A nanobody against a DUF4442 domain-containing protein

A glycine sits between a glutamate and an arginine in a surface loop of the target, a DUF4442 domain-containing protein from a Gemmatimonadota bacterium. This loop, with neighbouring strands and loops, forms the site that our nanobody faces. All structures and binding effects here are inferred by computation, not observed.

Target sequence: MIPYTGTIRPLVLDWTAGSARVALADRRRVRNHLRSIHAVALTNLGEFASGLALVGGLGPGTQSIVTRLETRYHHKARGRLVAAGSAPVDPVDEECERLARAVIHDEEGRLVAEVVATWRLRPRPEAPA

Starting nanobody: QVQLVESGGGLVQAGGSLKVSCAASGRAFSELAMAWFRQAPGKEREFVSGINAVDDTKYADSVKGRFTISRDNTKNTVSLQMDSLKPEDTAVYYCAAFDPKRSGGYKPENMDYWGQGTQVTVSS

Here is the predicted structure of the unmutated complex.
């Protein structure tokens, strides 16, 4: 999946298998919009961070597709946001579903949102002999 | 329940450096926002620095560039490295924490837990 990550302009702070931190610089539209626009940006940020955590732990050729996104909102976002994505890194031996999660905090220390993405995973069908 | 214990305070010459640390006991340390506050004689307790649950930091203007906050979730500690110390930095330094879900930012009234404080004295 190729989300609209370019429009929210995230900054990847670090990325390892099962873990990622992504910042969203507070500029333009995130500050000026009502909750509905803000909600879309938070969901996109969380999907991106949790997705990095998940795909960073997948073997080559593993098919992955997001089938569900859920966001819980806790506080109005102010200023710089950081999303911390996490996902299990167990091997993918057969088709399965896996949850990837991101928590988003602002520069005042508040929990802004939690995003959970459900992924359908399929291992590479066959390896060359 | 979380308990916070500061250490590392002391007497230091102006221009010197000092590191204060805060050890947390109890569960869920990694989920808390952590902060340092300070209180000089005759003054109100003021925010010094914070580090949120995803390791992003904030500093009061008076300490930016001189102080560095960090946390270690494996040891349940938060530290404040204080460089280029001035006599105006003399205060009791308090470790504090709040639950990011329930509380509204780095203000004394929003802290759920406080340490007992450690004295930092900067002589001229």
């Amino acid at each position: 999946m190729i989300p609209y990550t370019g429009t929210i302009r995230p900054l990847v702070l670090d990325w390892t298998a099962g873990s990622a931190r992504v910042a969203l610089a507070d500029r333009r539209r995130v500050r000026n919009h009502l909750r509905s626009i803000h909600a879309v940006a938070l969901t996109n940020l969380g999907e991106f961070a949790s997705g990095l955590a998940l795909v960073g732990g997948l073997g080559p050729g593993t098919q992955s597709i997001v089938t569900r996104l859920e966001t819980r909102y806790h506080h109005k976002a102010r200023g710089r946001l950081v999303a911390a994505g996490s996902a299990p890194v167990d091997p993918v031996d057969e088709e399965c579903e896996r949850l990837a999660r991101a928590v988003i905090h602002d520069e005042e220390g508040r929990l802004v949102a939690e995003v959970v993405a459900t992924w359908r995973l399929r291992p590479r069908p066959e390896a060359p002999a | 329940q979380v308990q916070l214990v500061e250490s590392g305070g002391g007497l230091v010459q102006a221009g010197g450096s000092l590191k204060v640390s805060c050890a947390a006991s109890g569960r869920a340390f990694s989920e808390l926002a952590m902060a340092w506050f300070r209180q000089a004689p005759g003054k109100e307790r003021e925010f010094v620095s914070g580090i949120n649950a995803v390791d992003d930091t904030k500093y009061a203007d008076s300490v930016k560039g001189r102080f560095t906050i960090s946390r270690d979730n494996t040891k349940n500690t938060v530290s404040l490295q204080m460089d280029s110390l001035k006599p105006e930095d003399t205060a009791v330094y308090y470790c504090a924490a709040f639950d990011p879900k329930r509380s509204g930012g780095y203000k004394p009234e929003n802290m759920d837990y406080w340490g007992q404080g450690t004295q930092v004295t900067v002589s001229s």

Numbering runs sequentially along each chain, without an antibody scheme. The binder's CDR2 meets target Arg21, Arg80, Val82, Ala84, His105 and parts of the glycine's loop, while CDR3 lies along target Glu108 to Leu111 and reaches His75. Every replacement is in the binder, and each trial is compared with the reference, the best design so far.

What does D55N/K58L/F98I do? Binder Asp55 grazes target Arg21, Lys58 lies against target Glu108 in a salt bridge, and Phe98 rests on target Gly109. Predicted binding is much weaker, and no reliable pose emerges. Leucine cannot form the salt bridge, a plausible cost, though the other two replacements may contribute.

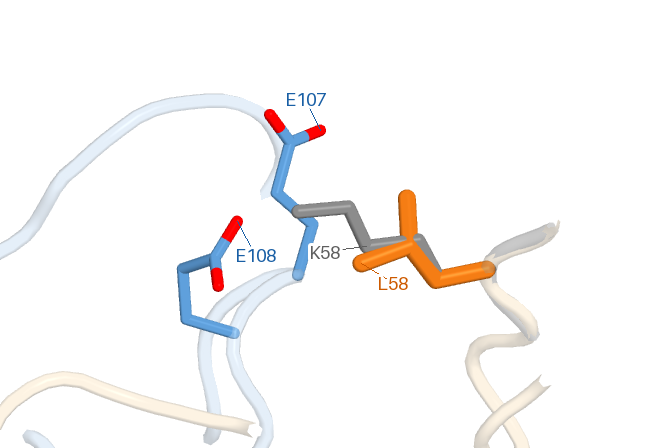
K58L is overlaid on the reference pose near target Glu107 and Glu108, with the old side chain gray, the new one orange and target residues blue. Throughout, dashed lines are the polar contacts of just the one model drawn; the description keeps to bonds found in a majority of the models.

How does D55G/K58R fare, at the same contacts with target Arg21 and Glu108? It is far inferior by the score, with no dependable placement. Arginine keeps the positive charge, so either its shape suits the site less well or glycine loosens CDR2.

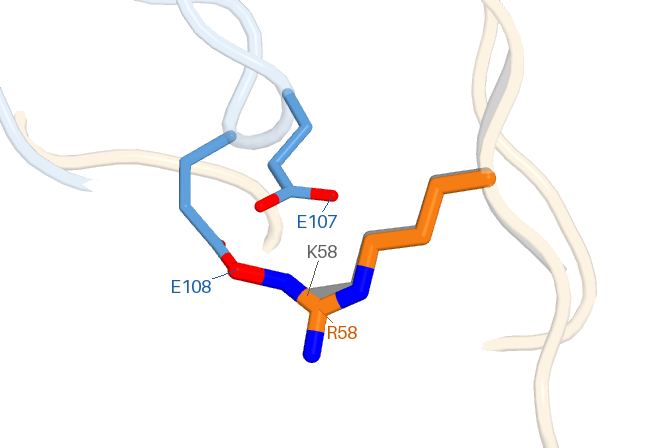
K58R is shown beside target Glu107 and Glu108.

What about A33N/V54W? Binder Ala33 brushes target Gly109, while Val54 nestles against target Val82, Ala84 and His105 and makes a backbone hydrogen bond to Arg21. The pair is predicted to impair binding severely, leaving the pose uncertain. Both side chains grow, and tryptophan in particular may overfill the space that valine occupies.

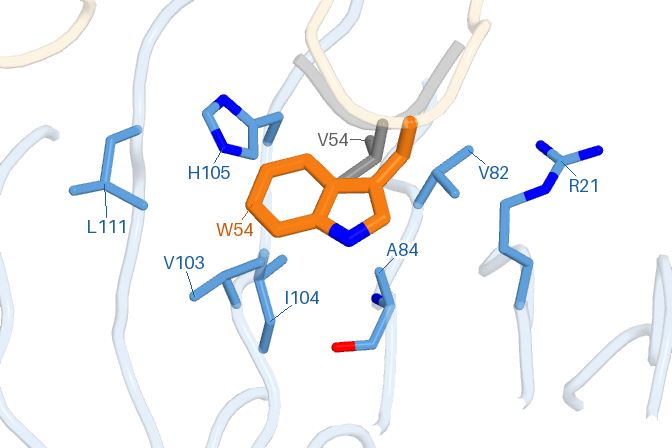
V54W is overlaid on the reference pose among target Arg21, Val82, Ala84, His105 and their neighbours.

What follows from D55V/R102K? Binder Asp55 and Arg102 only skim target Arg21 and His75, respectively. Predicted binding is stronger, and this design becomes the reference. Val55 and Lys102 keep the same faint contacts, so the interface offers no clear explanation for the gain.

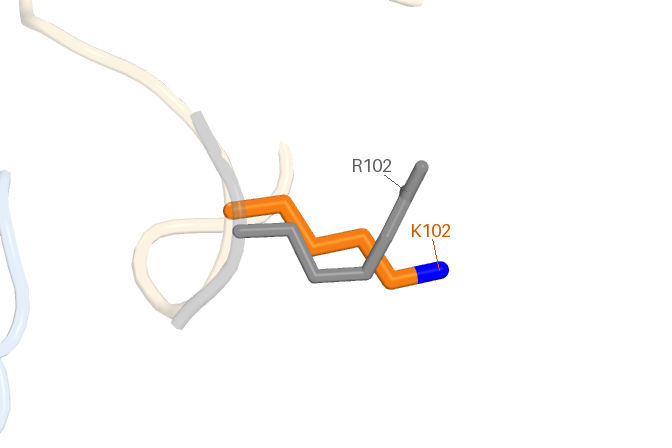
R102K is shown with no target residue close enough to draw.

How does K58G/G104A compare? Binder Lys58 pairs with target Glu108, and Gly104 lightly touches target Arg110. The variant is far inferior by the score and has no trustworthy pose. Glycine removes the salt bridge, while alanine may restrict a bend in CDR3. All three variants that replace Lys58 fall sharply, but none changes it alone.

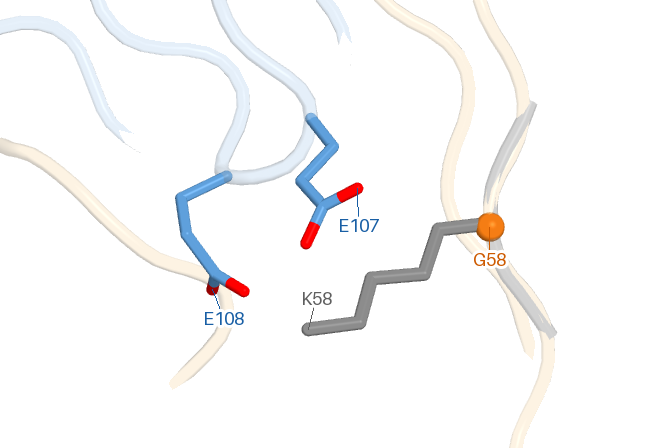
K58G is overlaid on the reference pose near target Glu107 and Glu108.

What happens with V55L/K101L/K107R? Binder Val55 grazes target Arg21, Lys101 lies on target Leu111 with a backbone hydrogen bond to His75, and Lys107 has no lasting target contact. The combination is predicted to improve binding and becomes the reference. Leu101 keeps both contacts and adds packing against target His74, and binder Ser103 gains a backbone hydrogen bond to target Arg110. Leu55 still only grazes Arg21, and Arg107 makes no steady contact. Better nonpolar packing at 101 is a likely reason, though it is not isolated.

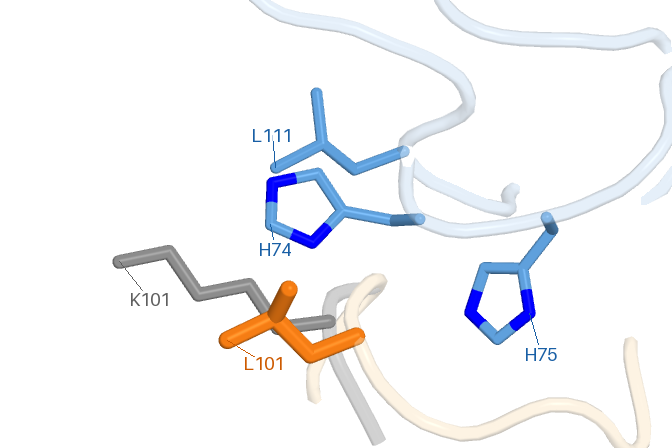
K101L is shown with target His74, His75 and Leu111.

Where does G105A/Y106N lead? Binder Gly105 skims target Glu108 and Arg110, and Tyr106 covers target Glu108 and Gly109. Predicted binding is far weaker, with no convincing pose. A target glycine leaves backbone exposed for a flat ring to rest on, and asparagine probably covers it poorly. Alanine may also strain CDR3.

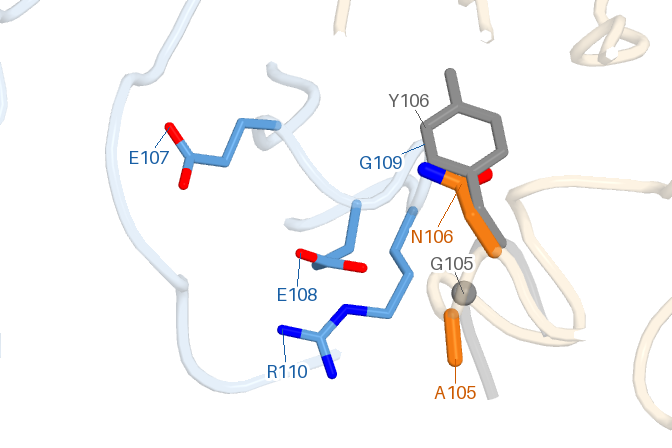
Y106N and G105A are overlaid on the reference pose beside target Glu107 to Arg110.

What is the effect of A33G/P100L/K102H? Binder Ala33 now packs against target Gly109, and Lys102 brushes target His75 and Arg110. Binder Pro100 sits against target His105, Arg110 and Leu111, sharing a backbone-to-backbone hydrogen bond with Leu111. By the score the variant is greatly inferior, and its placement is unresolved. Losing proline's compact, rigid ring may unsettle CDR3, and glycine removes alanine's small contact.

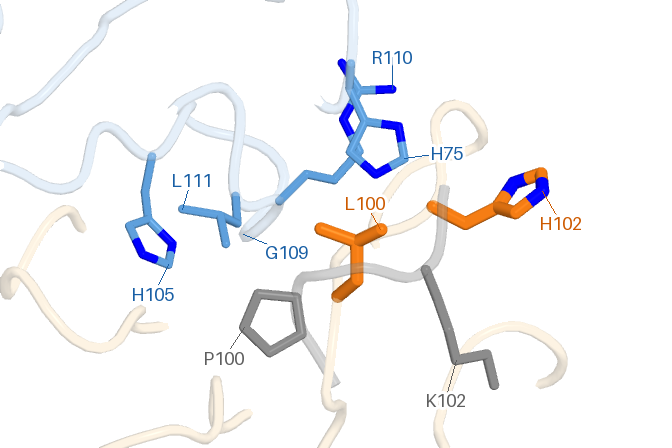
P100L and K102H are overlaid on the reference pose near target His75, His105 and Gly109 to Leu111.

How does the interface respond to L55W/D56Y? Binder Leu55 just reaches target Arg21, while Asp56 lies against target Arg80 and Val82 and forms a salt bridge with Arg80. The pair is predicted to impair binding heavily, and no reliable pose remains. Tyrosine gives up the charge pairing, and two large rings may crowd CDR2.

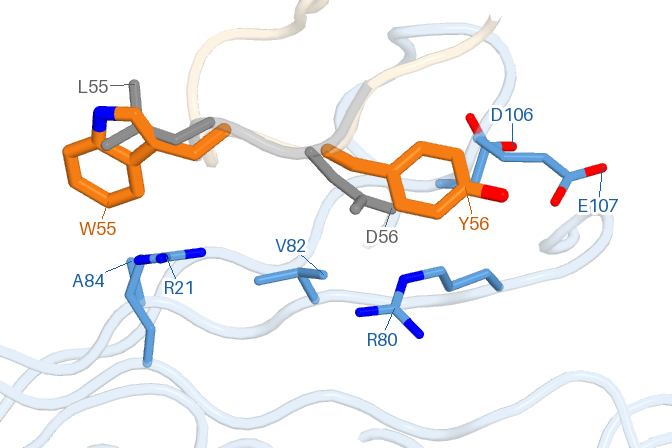
L55W and D56Y are overlaid on the reference pose near target Arg21, Arg80, Val82 and their neighbours.

What comes of L101R/G105P/Y106H? Binder Leu101 contacts target His74, His75 and Leu111, while Gly105 and Tyr106 face the target loop around Glu108. Predicted binding is much weaker, without a dependable pose. Proline could distort CDR3, and histidine offers a smaller ring. Charge at 101 is a less obvious culprit, since the starting design has lysine there.

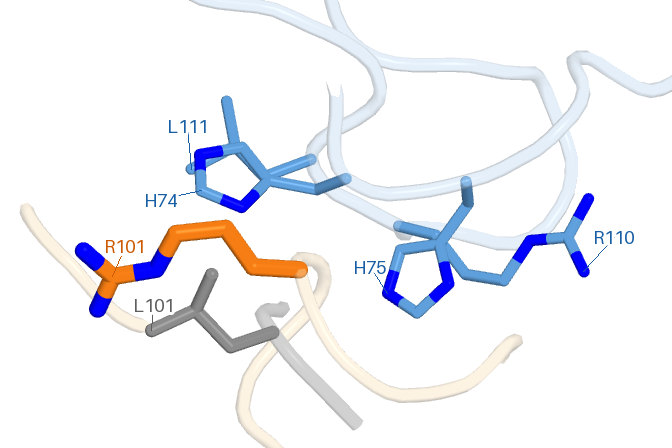
L101R is overlaid on the reference pose with target His74, His75, Arg110 and Leu111.

And L101V/K102E/S103Q? Binder Leu101 packs against target His74 and Leu111, Lys102 skims target His75 and Arg110, and the Ser103 backbone bonds to Arg110. This design is far inferior by the score and cannot be placed with confidence. Valine may be too short to match leucine's packing, but the charge reversal and the larger glutamine could also matter.

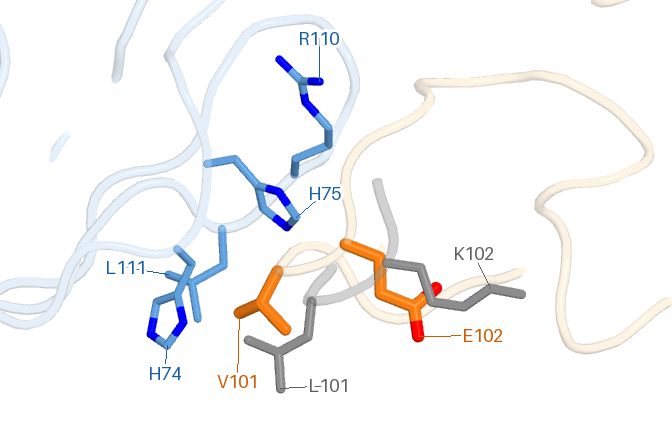
L101V and K102E are overlaid on the reference pose with target His74, His75, Arg110 and Leu111.

What does N52R/D56E/P100R bring? Binder Asn52 hydrogen-bonds to the backbone of target Asp106, Asp56 pairs with target Arg80, and Pro100 rests on target His105, Arg110 and Leu111. It is predicted to impair binding greatly, with no settled pose. Two long arginines probably fit poorly where short residues sit close to the target. Glutamate keeps the charge at 56, but its own effect is unknown.

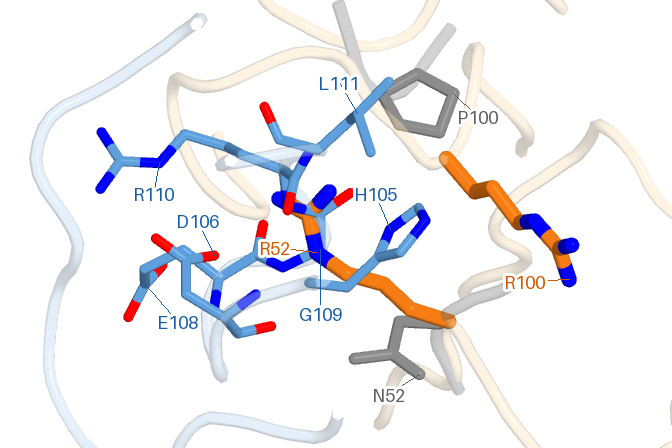
P100R and N52R are overlaid on the reference pose near target His105, Asp106 and Glu108 to Leu111.

How does L101W/Y106F turn out? Binder Leu101 lies on target His74 and Leu111 and bonds to His75, while Tyr106 covers target Glu108 and Gly109. Predicted binding is far weaker, and the pose shifts. Trp101 still packs against His74 and Leu111 but loses the His75 hydrogen bond. Phe106 keeps tyrosine's packing and adds a backbone-to-backbone hydrogen bond with Glu108. Tryptophan's bulk may displace CDR3, although the missing tyrosine hydroxyl could contribute.

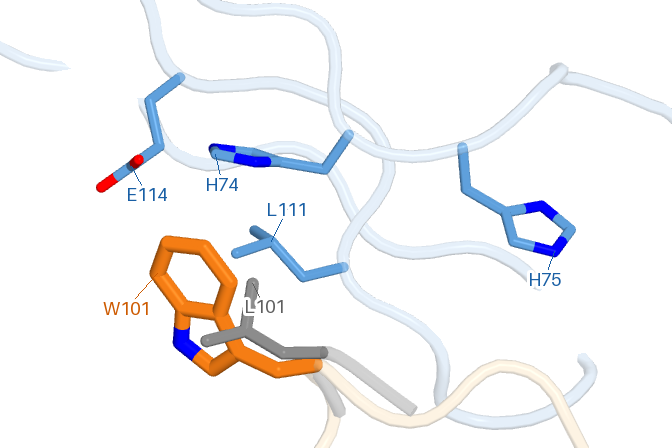
L101W is shown with target His74, His75, Leu111 and Glu114.

What about P100S/L101V? These adjacent binder residues both rest on target Leu111, with Pro100 also meeting His105 and Arg110, and Leu101 meeting His74 and His75. The result is far inferior by the score, and the pose is uncertain. Both replacements reduce nonpolar surface. Small and large substitutes for Pro100 alike appear in much weaker predictions, suggesting that its particular shape matters.

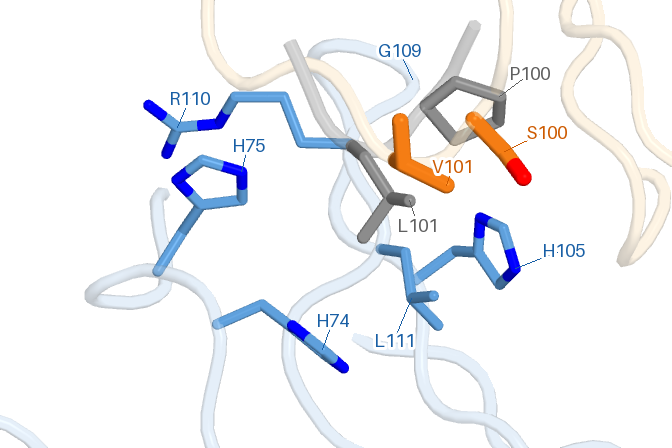
P100S and L101V are overlaid on the reference pose near target His74, His75, His105 and Gly109 to Leu111.

What does D56Y/G105D do? Binder Asp56 touches target Val82 and forms the salt bridge to Arg80, and Gly105 brushes target Glu108 and Arg110. Predicted binding is much weaker, with no reliable pose. The salt bridge cannot form, and the new aspartate may be repelled by Glu108 or disfavor the backbone shape that glycine allows.

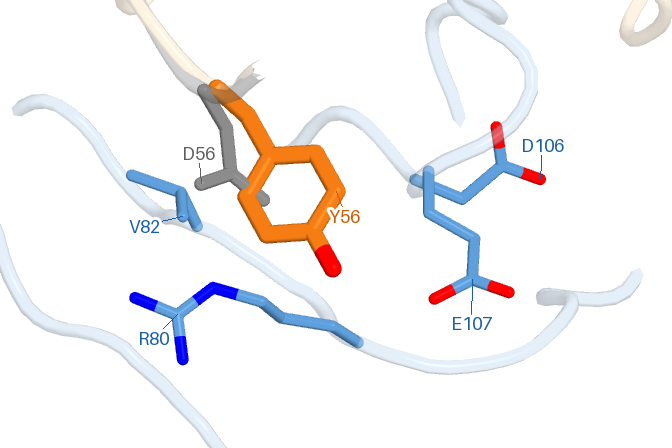
D56Y is overlaid on the reference pose with target Arg80, Val82, Asp106 and Glu107.

The best design is the one reached through D55V/R102K and then V55L/K101L/K107R. It differs from the start by D55L/K101L/R102K/K107R and is far superior by the score, although its predicted interface is only moderately confident.

Final nanobody: QVQLVESGGGLVQAGGSLKVSCAASGRAFSELAMAWFRQAPGKEREFVSGINAVLDTKYADSVKGRFTISRDNTKNTVSLQMDSLKPEDTAVYYCAAFDPLKSGGYRPENMDYWGQGTQVTVSS

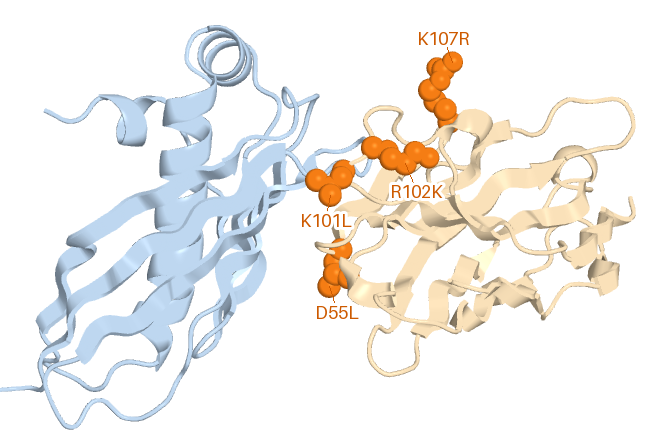
The final complex shows the target in pale blue, the binder in pale orange and the side chains that differ from the start as orange spheres.

Since every trial combines replacements, each position's preference is an inference. In CDR2, the predictions favor binder Asp56 opposite target Arg80, Lys58 opposite target Glu108, a short polar Asn52 at the backbone of target Asp106, and a compact Val54 against target Val82, Ala84 and His105. Around target Gly109, they favor a small binder Ala33 and the aromatic rings of Phe98 and Tyr106. Along target Leu111, they favor binder Pro100 and a medium-sized nonpolar Leu101 that also reaches target His74, with backbone hydrogen bonds from binder 100, 101 and 103 to target Leu111, His75 and Arg110.

The binder's peripheral positions 55, 102 and 107 accept some change. The predictions argue against breaking either salt bridge, putting bulky rings at binder 54 to 56 or 101, and replacing Pro100 or the CDR3 glycines at 104 and 105.